Scientist: The target is a four helix bundle protein from Candidatus Woesebacteria bacterium RBG_13_36_22: MIDCFDEVFDEVNKQLELITVTSEGLAESKERAANFLVVEAVLIEYLRQIDGELAKRSSLKDATFANKINRVAGKNITERKINIATDEEYASIRESFEELDALREWVKGHIKIFENAHIMYRGFSREDR

The starting nanobody, numbered sequentially, is: QVQLQESGGGLVQAGGSLRLSCAASGYISSDYFTGWYRQAPGKEREFVAAITHSGIAAYADSVKGRFTISRDNAKNTVYLQMNSLKPEDTAVYYCAAEDIRRIFLSYWGQGTQVTVSS

A model of the two together, with the target as the first chain:
């Protein structure tokens, strides 16, 4: 699952394009409503996994900071806090956490988009036009 | 390619201790951290502890003070010392090496059973 993010990303973008394309009838609207709900469910499970990885990265970041803060250059705690920002190990963990947090926000935003798209196309699928 | 093999599981009385080992058959670069996860029957897999290549460790709250993760780089092995074991620690324990920057790039062992009887 986690190793397949590129496939999830591609499916999300493909389904996003369909939100604004006029459907060719009630059957297509019904199919889209179902697909948008499936994408939402996949993203919710992905969010659960992201939250687990965030917690772990946060713990490692805090442990790395605590281990290194008294070992980096600096005559006081304030100067060492500035200098730890360039420590390669700490920076790598911090950047990993920040990138994952950004991914979490992207996923949360798309869950909302697909929930709304599902509702919209469910309405379209009930119209006898 | 990295292969991980866990060992050291078994049956132990509550209050007892076990030491798990995770031997790696390939090079684990400084771009990875190694950790332990556990899964009890009917429950989701949960994080237990992790250690960076340089030896910096982090723990789940449920095991802090009882479990200690360590590594021996010469033997390419990571250890989990489990003390003061409780029945709720019963699970299959998995070792994993995970890329620091690519959270979706990881190697997993097959697991070792730990059973803590009351």
């Amino acid at each position: 699952m986690i190793d397949c993010f590129d496939e999830v990303f591609d499916e999300v973008n493909k389904q996003l394009e369909l939100i604004t394309v006029t459907s060719e009838g009630l059957a297509e609207s019904k199919e889209r409503a179902a697909n948008f709900l499936v994408v939402e469910a996949v993203l919710i499970e992905y969010l659960r996994q992201i939250d687990g990885e965030l917690a772990k990265r946060s713990s490692l970041k805090d442990a790395t900071f605590a281990n290194k803060i008294n070992r980096v250059a600096g005559k006081n705690i304030t100067e060492r806090k500035i200098n730890i920002a360039t420590d390669e190990e700490y920076a790598s963990i911090r950047e990993s956490f920040e990138e994952l947090d950004a991914l979490r926000e992207w996923v949360k935003g798309h869950i909302k988009i697909f929930e709304n798209a599902h509702i919209m196309y469910r309405g379209f699928s009930r119209e006898d036009r | 390619q990295v292969q991980l093999q866990e060992s050291g599981g078994g049956l132990v009385q509550a209050g007892g201790s076990l030491r798990l080992s995770c031997a790696a058959s390939g090079y684990i670069s400084s771009d990875y951290f190694t950790g332990w996860y556990r899964q009890a029957p009917g429950k989701e897999r949960e994080f237990v502890a992790a250690i960076t290549h340089s030896g910096i460790a982090a723990y789940a709250d449920s095991v802090k003070g009882r479990f200690t993760i360590s590594r021996d780089n010469a033997k390419n092995t990571v250890y989990l010392q489990m003390n003061s074991l409780k029945p709720e620690d019963t699970a299959v324990y998995y070792c994993a090496a995970e890329d620091i920057r690519r959270i979706f790039l990881s190697y997993w062992g097959q697991g070792t059973q730990v059973t803590v009887s009351s």

Colleague: All structures and binding changes here come from a prediction model and its scoring of the interface, not from the lab.

Scientist: What does F33Y/E98M/I100L/R101I do to the nanobody?

Colleague: Predicted affinity falls sharply, and no reliable pose emerges. CDR3 loses its salt bridges from E98 to target K56 and from R101 to target E95 and E99. Nonpolar replacements cannot pair with those charges, though any of the substitutions could contribute.

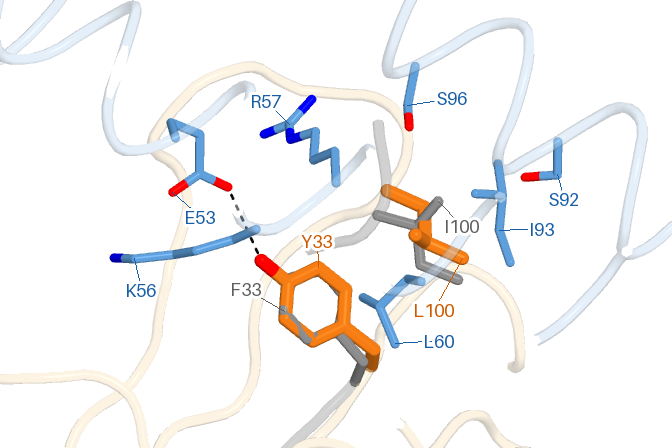
I100L and F33Y near target K56, R57, L60 and S96, with old side chains gray, new ones orange and target residues blue. Here and below, any dashes link polar atoms that lie close in one sampled model; the text follows the consensus of the predictions, so the two can differ.

Scientist: And T52V/I56D/A58F/I100E?

Colleague: The modelled interface deteriorates badly, leaving the pose uncertain. In CDR2, valine cannot make T52's hydrogen bond to target E89, and aspartate puts a charge where I56 lies against target A63, T64 and N67.

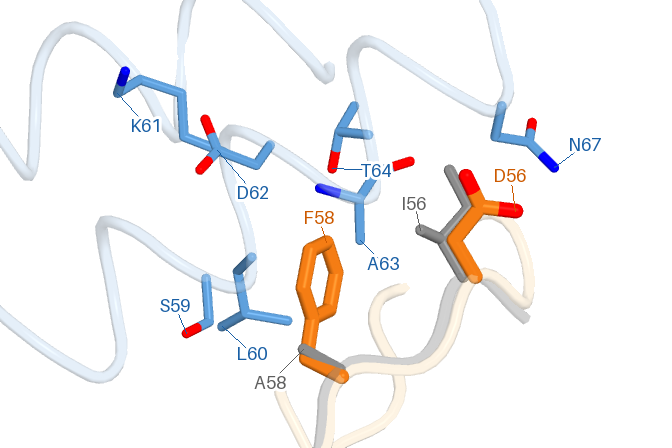
I56D and A58F overlaid on the earlier pose, beside target S59, L60, A63 and T64.

Scientist: How about H53D/A57T/I100L/I103L?

Colleague: It is far inferior by the score, with no dependable placement. Binder H53 and A57 start with little contact, while the isoleucines both meet target R57. Their shape may matter, but this round cannot establish that.

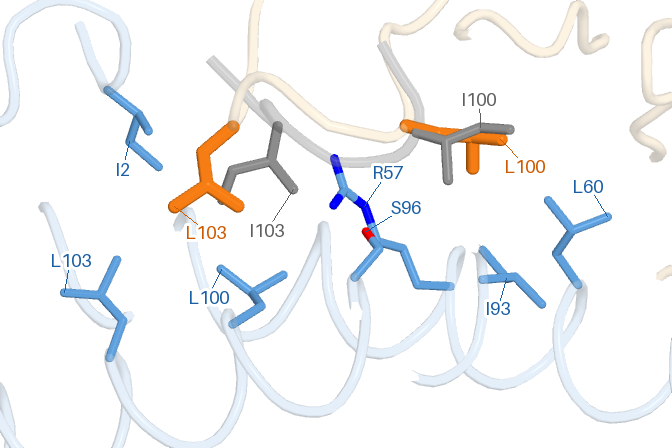
I103L and I100L near target R57, S96 and L100.

Scientist: What about F33W/I56F/A58S/R101S?

Colleague: That is predicted to be very harmful, and the model cannot settle on a pose. Larger rings at binder 33 and 56 may crowd the target helix carrying L60, and serine gives up R101's salt bridges.

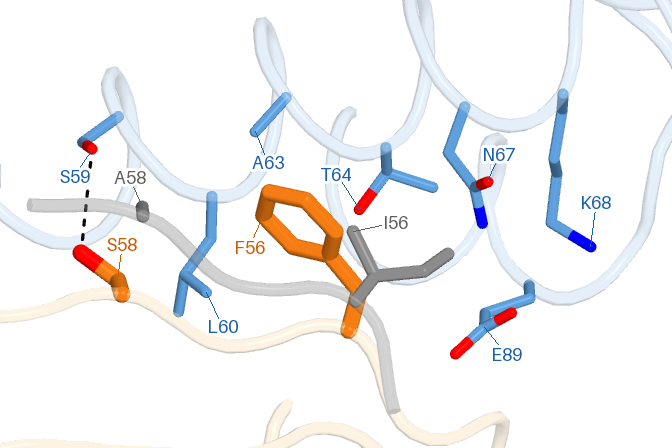
I56F and A58S beside target S59, L60, A63 and N67.

Scientist: Next, I56L/A58E/F104I?

Colleague: Predicted affinity falls steeply, without a trustworthy pose. Binder A58 rests on target S59 and L60, possibly an awkward place for a charge. The substitutions also alter binder I56 and the F104 ring that meets target Y46, so the cause stays open.

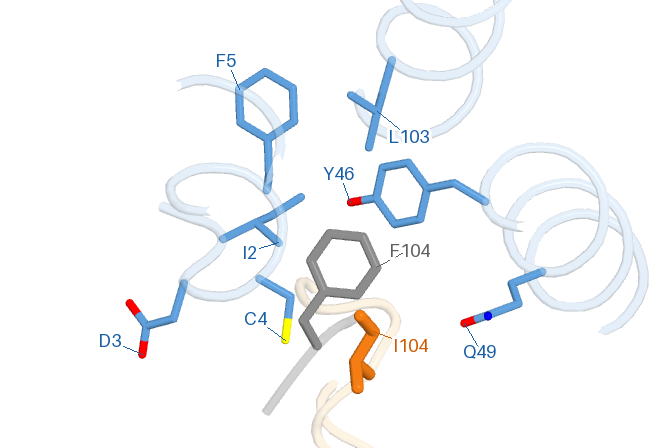
F104I near target I2, F5 and Y46.

Scientist: And A50V/I100E/I103L/F104L?

Colleague: The modelled interface deteriorates severely, and docking is uncertain. Binder A50 and I103 sit against target L60 and L100 respectively, and glutamate adds a charge where binder I100 meets target S92. Disturbed packing is a plausible explanation.

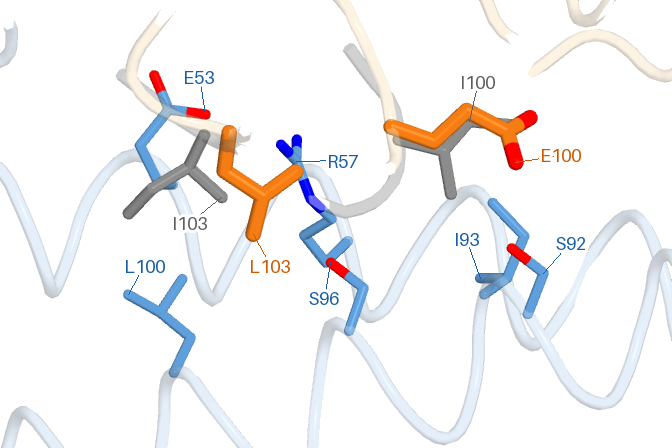
I103L and I100E overlaid on the earlier pose, near target R57, S92 and L100.

Scientist: What does D99S do?

Colleague: It is predicted to be helpful and becomes the running best. This CDR3 position keeps its backbone hydrogen bond to target R57. Binder I103 gains contact with target S96, while binder I100 loses its hydrogen bond there. That exchange doesn't clearly explain the gain.

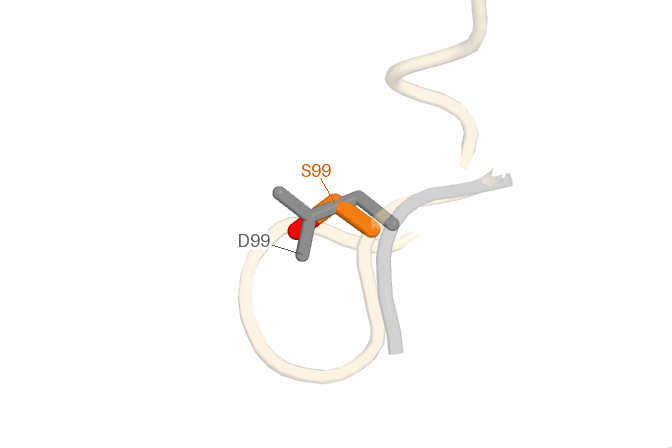
D99S, with no target residue close enough to be drawn.

Scientist: From there, T52V/R101Y/I103A/L105I?

Colleague: Predicted affinity falls a long way. Binder V52 still touches target E89 but cannot hydrogen bond to it. Y101 trades a salt bridge with target E95 for a hydrogen bond to S92. A103 loses most of isoleucine's packing on target S96, E99 and L100, and position 105 stays clear. Small gains elsewhere apparently don't compensate.

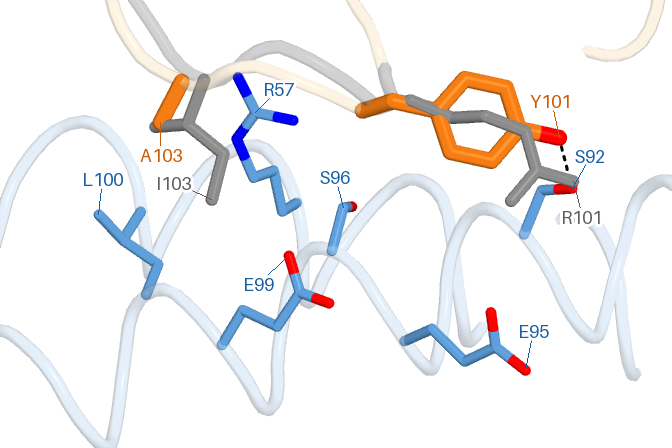
I103A and R101Y near target S92, E95, S96 and L100.

Scientist: What about F104I alone?

Colleague: It is predicted to be strongly harmful. In the running best, the phenylalanine nestles against target I2, E53, L100 and L103, whereas isoleucine only grazes target I2 and Y46. Binder S99 and I100 also lose their backbone hydrogen bonds to target R57, suggesting that the short, branched side chain unsettles the loop.

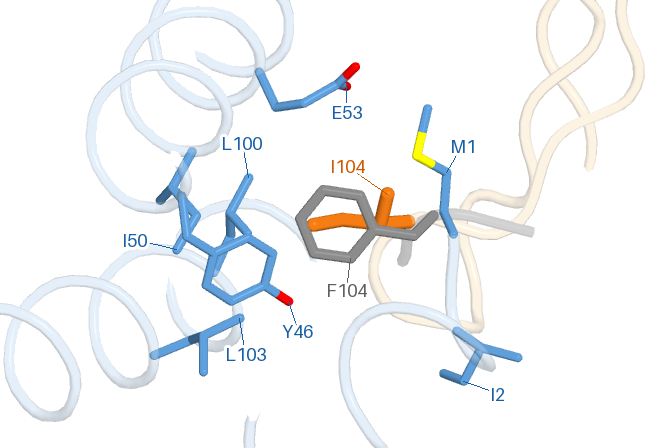
F104I among target I2, Y46, E53, L100 and L103.

Scientist: And F33D/A57T/I103R?

Colleague: That is much inferior by the score. In CDR1, aspartate loses the ring's packing on target K56, R57 and L60. Binder R103 swaps its packing for a hydrogen bond to target S92, and T57 remains peripheral. New polar contacts appear, but CDR3's backbone bonds to target R57 vanish again.

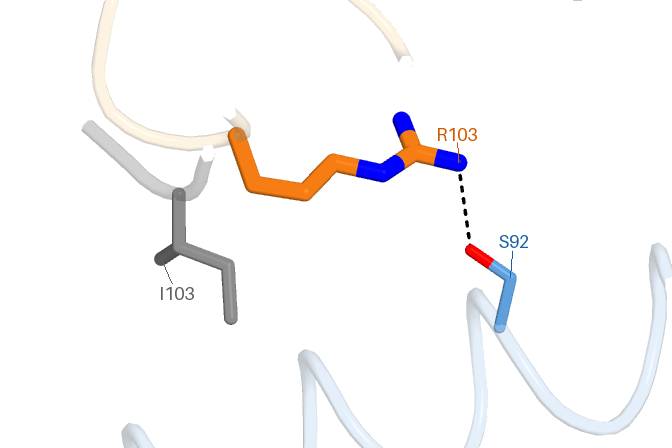
I103R beside target S92, with the old binder overlaid on the new pose.

Scientist: How does T52V/S54R/R101L fare?

Colleague: The modelled interface deteriorates greatly, with no credible pose. Both CDR2 hydroxyls that bond to target E89 go, as does the charge pairing with target E95. Arginine at 54 could in principle pair with E89, but nothing here supports that.

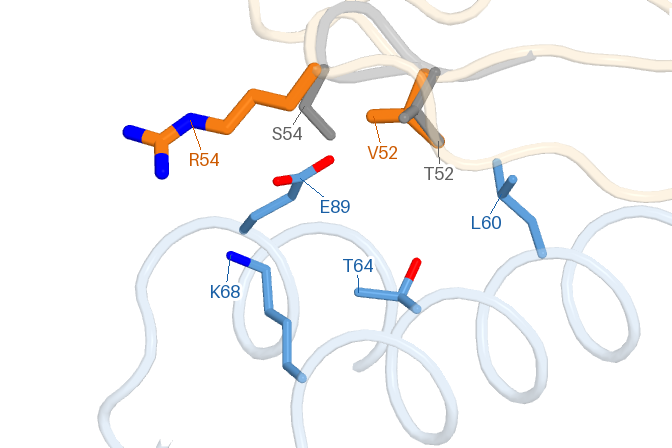
T52V and S54R near target T64, K68 and E89.

Scientist: And F33Y/I56T/A57T?

Colleague: Predicted affinity falls, though less drastically. Binder Y33 gains a hydrogen bond to target K56 but stops packing on R57. T56 hydrogen bonds to target N67 instead of packing against it, and T57 stays marginal. Binder A50 also loses target L60. The added bonds may not repay the lost packing.

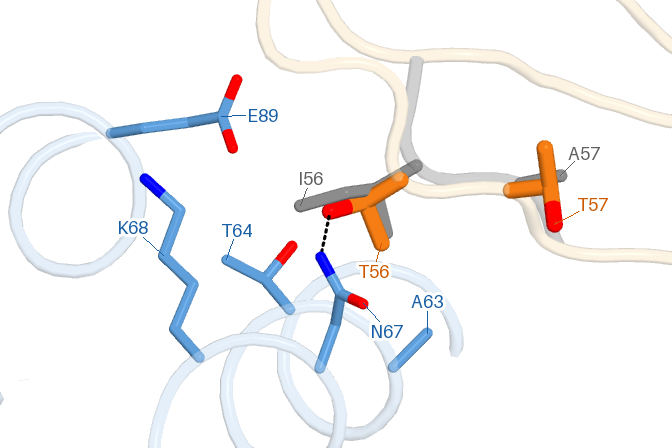
I56T and A57T beside target A63, T64 and N67.

Scientist: What about A58V/S99H/R102Y/F104Y?

Colleague: The modelled interface improves, making this the running best. Binder V58 offers more nonpolar surface to target S59 and L60, H99 keeps the backbone bond to target R57, and Y102 makes no lasting contact. Y104 shifts toward the target's N-terminus, lying against I2, D3, C4 and F5. Binder R101 regains its salt bridge to target E99, and binder I100 its bond to S96. No single substitution can be credited.

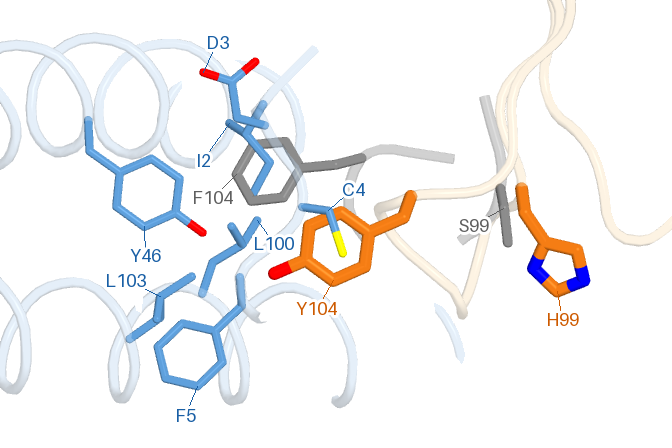
F104Y and S99H, with target I2, D3, C4 and F5.

Scientist: Then A57W/I103P/S106G?

Colleague: It is superior by the score and becomes the running best. Binder P103 keeps packing on target I2 and L100 and adds a backbone hydrogen bond with I2. G106 brushes target M1, which binder E98 now packs against and hydrogen bonds to. W57 only skims target A63. Proline and glycine may shape CDR3 to receive the N-terminus, but their effects aren't separated.

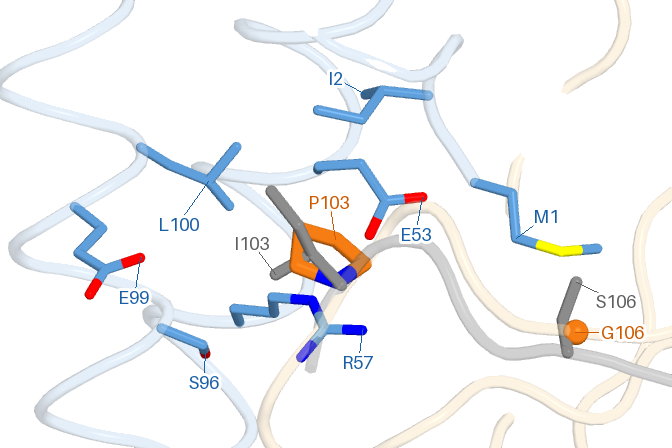
I103P and S106G near target M1, I2 and L100.

Scientist: And F33T/R101H/P103E?

Colleague: Predicted affinity falls heavily, and the pose becomes unreliable. The binder gives up the ring on target K56, R57 and L60, the arginine pairing with E95 and E99, and the proline against I2. Glutamate near the target's acidic residues may add repulsion.

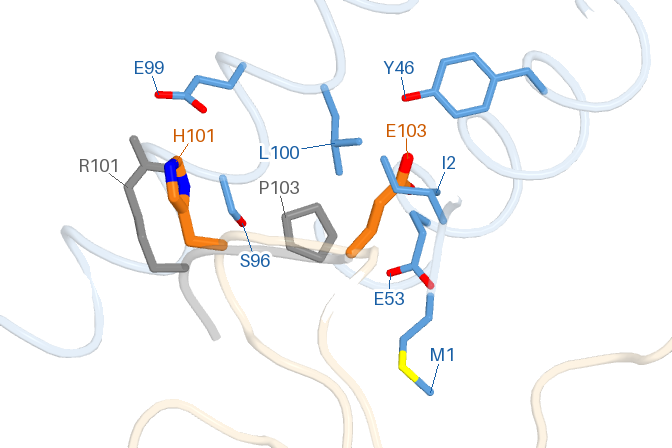
R101H and P103E overlaid on the earlier pose, near target I2, E53 and E99.

Scientist: What does Y107H do?

Colleague: It is predicted to be harmless but no better, so the running best stays. Either ring makes only glancing contact with target M1, which probably explains the tolerance.

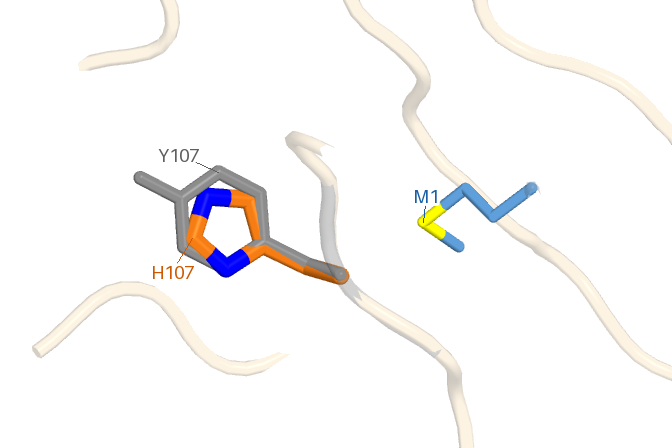
Y107H beside target M1.

Scientist: And Y104M?

Colleague: Predicted affinity is about unchanged, and tyrosine stays. Methionine gives up the packing on target I2 and C4, only just reaching I2, so a ring seems dispensable here. Unlike the earlier isoleucine, methionine is flexible and unbranched, and the surrounding loop now differs too.

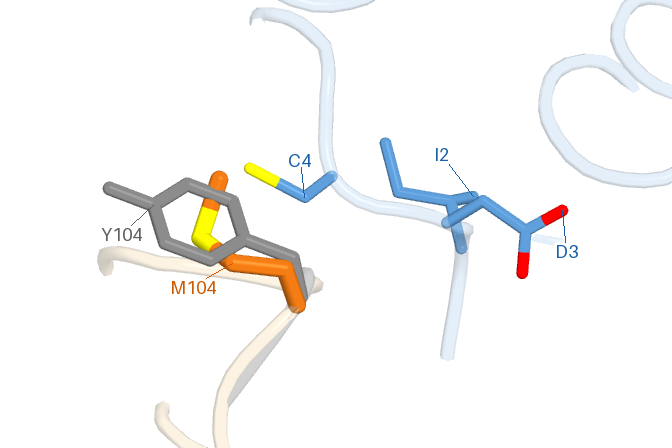
Y104M near target I2, D3 and C4.

Scientist: Which design is best overall?

Colleague: The one carrying A57W/A58V/D99H/R102Y/I103P/F104Y/S106G, which is far superior to the start by the score and has a confidently modelled interface: QVQLQESGGGLVQAGGSLRLSCAASGYISSDYFTGWYRQAPGKEREFVAAITHSGIWVYADSVKGRFTISRDNAKNTVYLQMNSLKPEDTAVYYCAAEHIRYPYLGYWGQGTQVTVSS

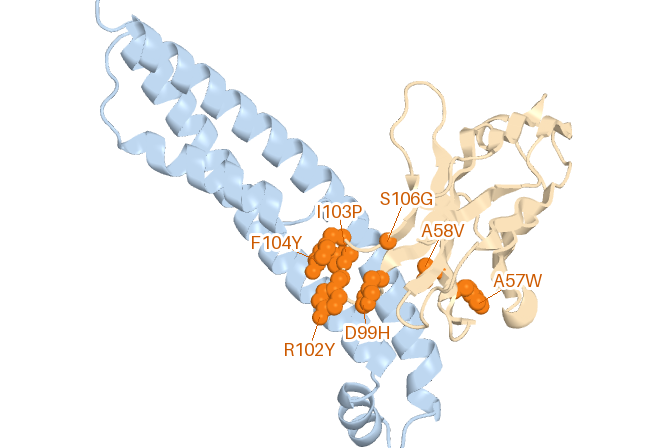
The final complex, with the target pale blue, the binder pale orange and side chains that differ from the start as orange spheres.

Scientist: So what does this target want from a binder?

Colleague: The predictions favor nonpolar packing along the target helix from K56 to N67, supplied by binder F33, F47, I56 and V58. Polar partners surround it: hydroxyls at binder 52 and 54 for target E89, arginine at 101 for E95 and E99, E98 for K56 and R57, Y37 for K56, and E44 for R48.

They also favor a CDR3 whose backbone bonds to target R57 at binder 99 and 100 and to target I2 at 103, with serine or histidine preferred to aspartate at 99, isoleucine at 100 and proline at 103. Tyrosine or methionine serves at 104, and 107 accepts histidine.

They disfavor isoleucine at binder 104, charges at packing positions such as 33, 56 and 103, and removal of the partners for target E89 and E95. Only the first of those is isolated by a single substitution; the others are inferred from combined changes.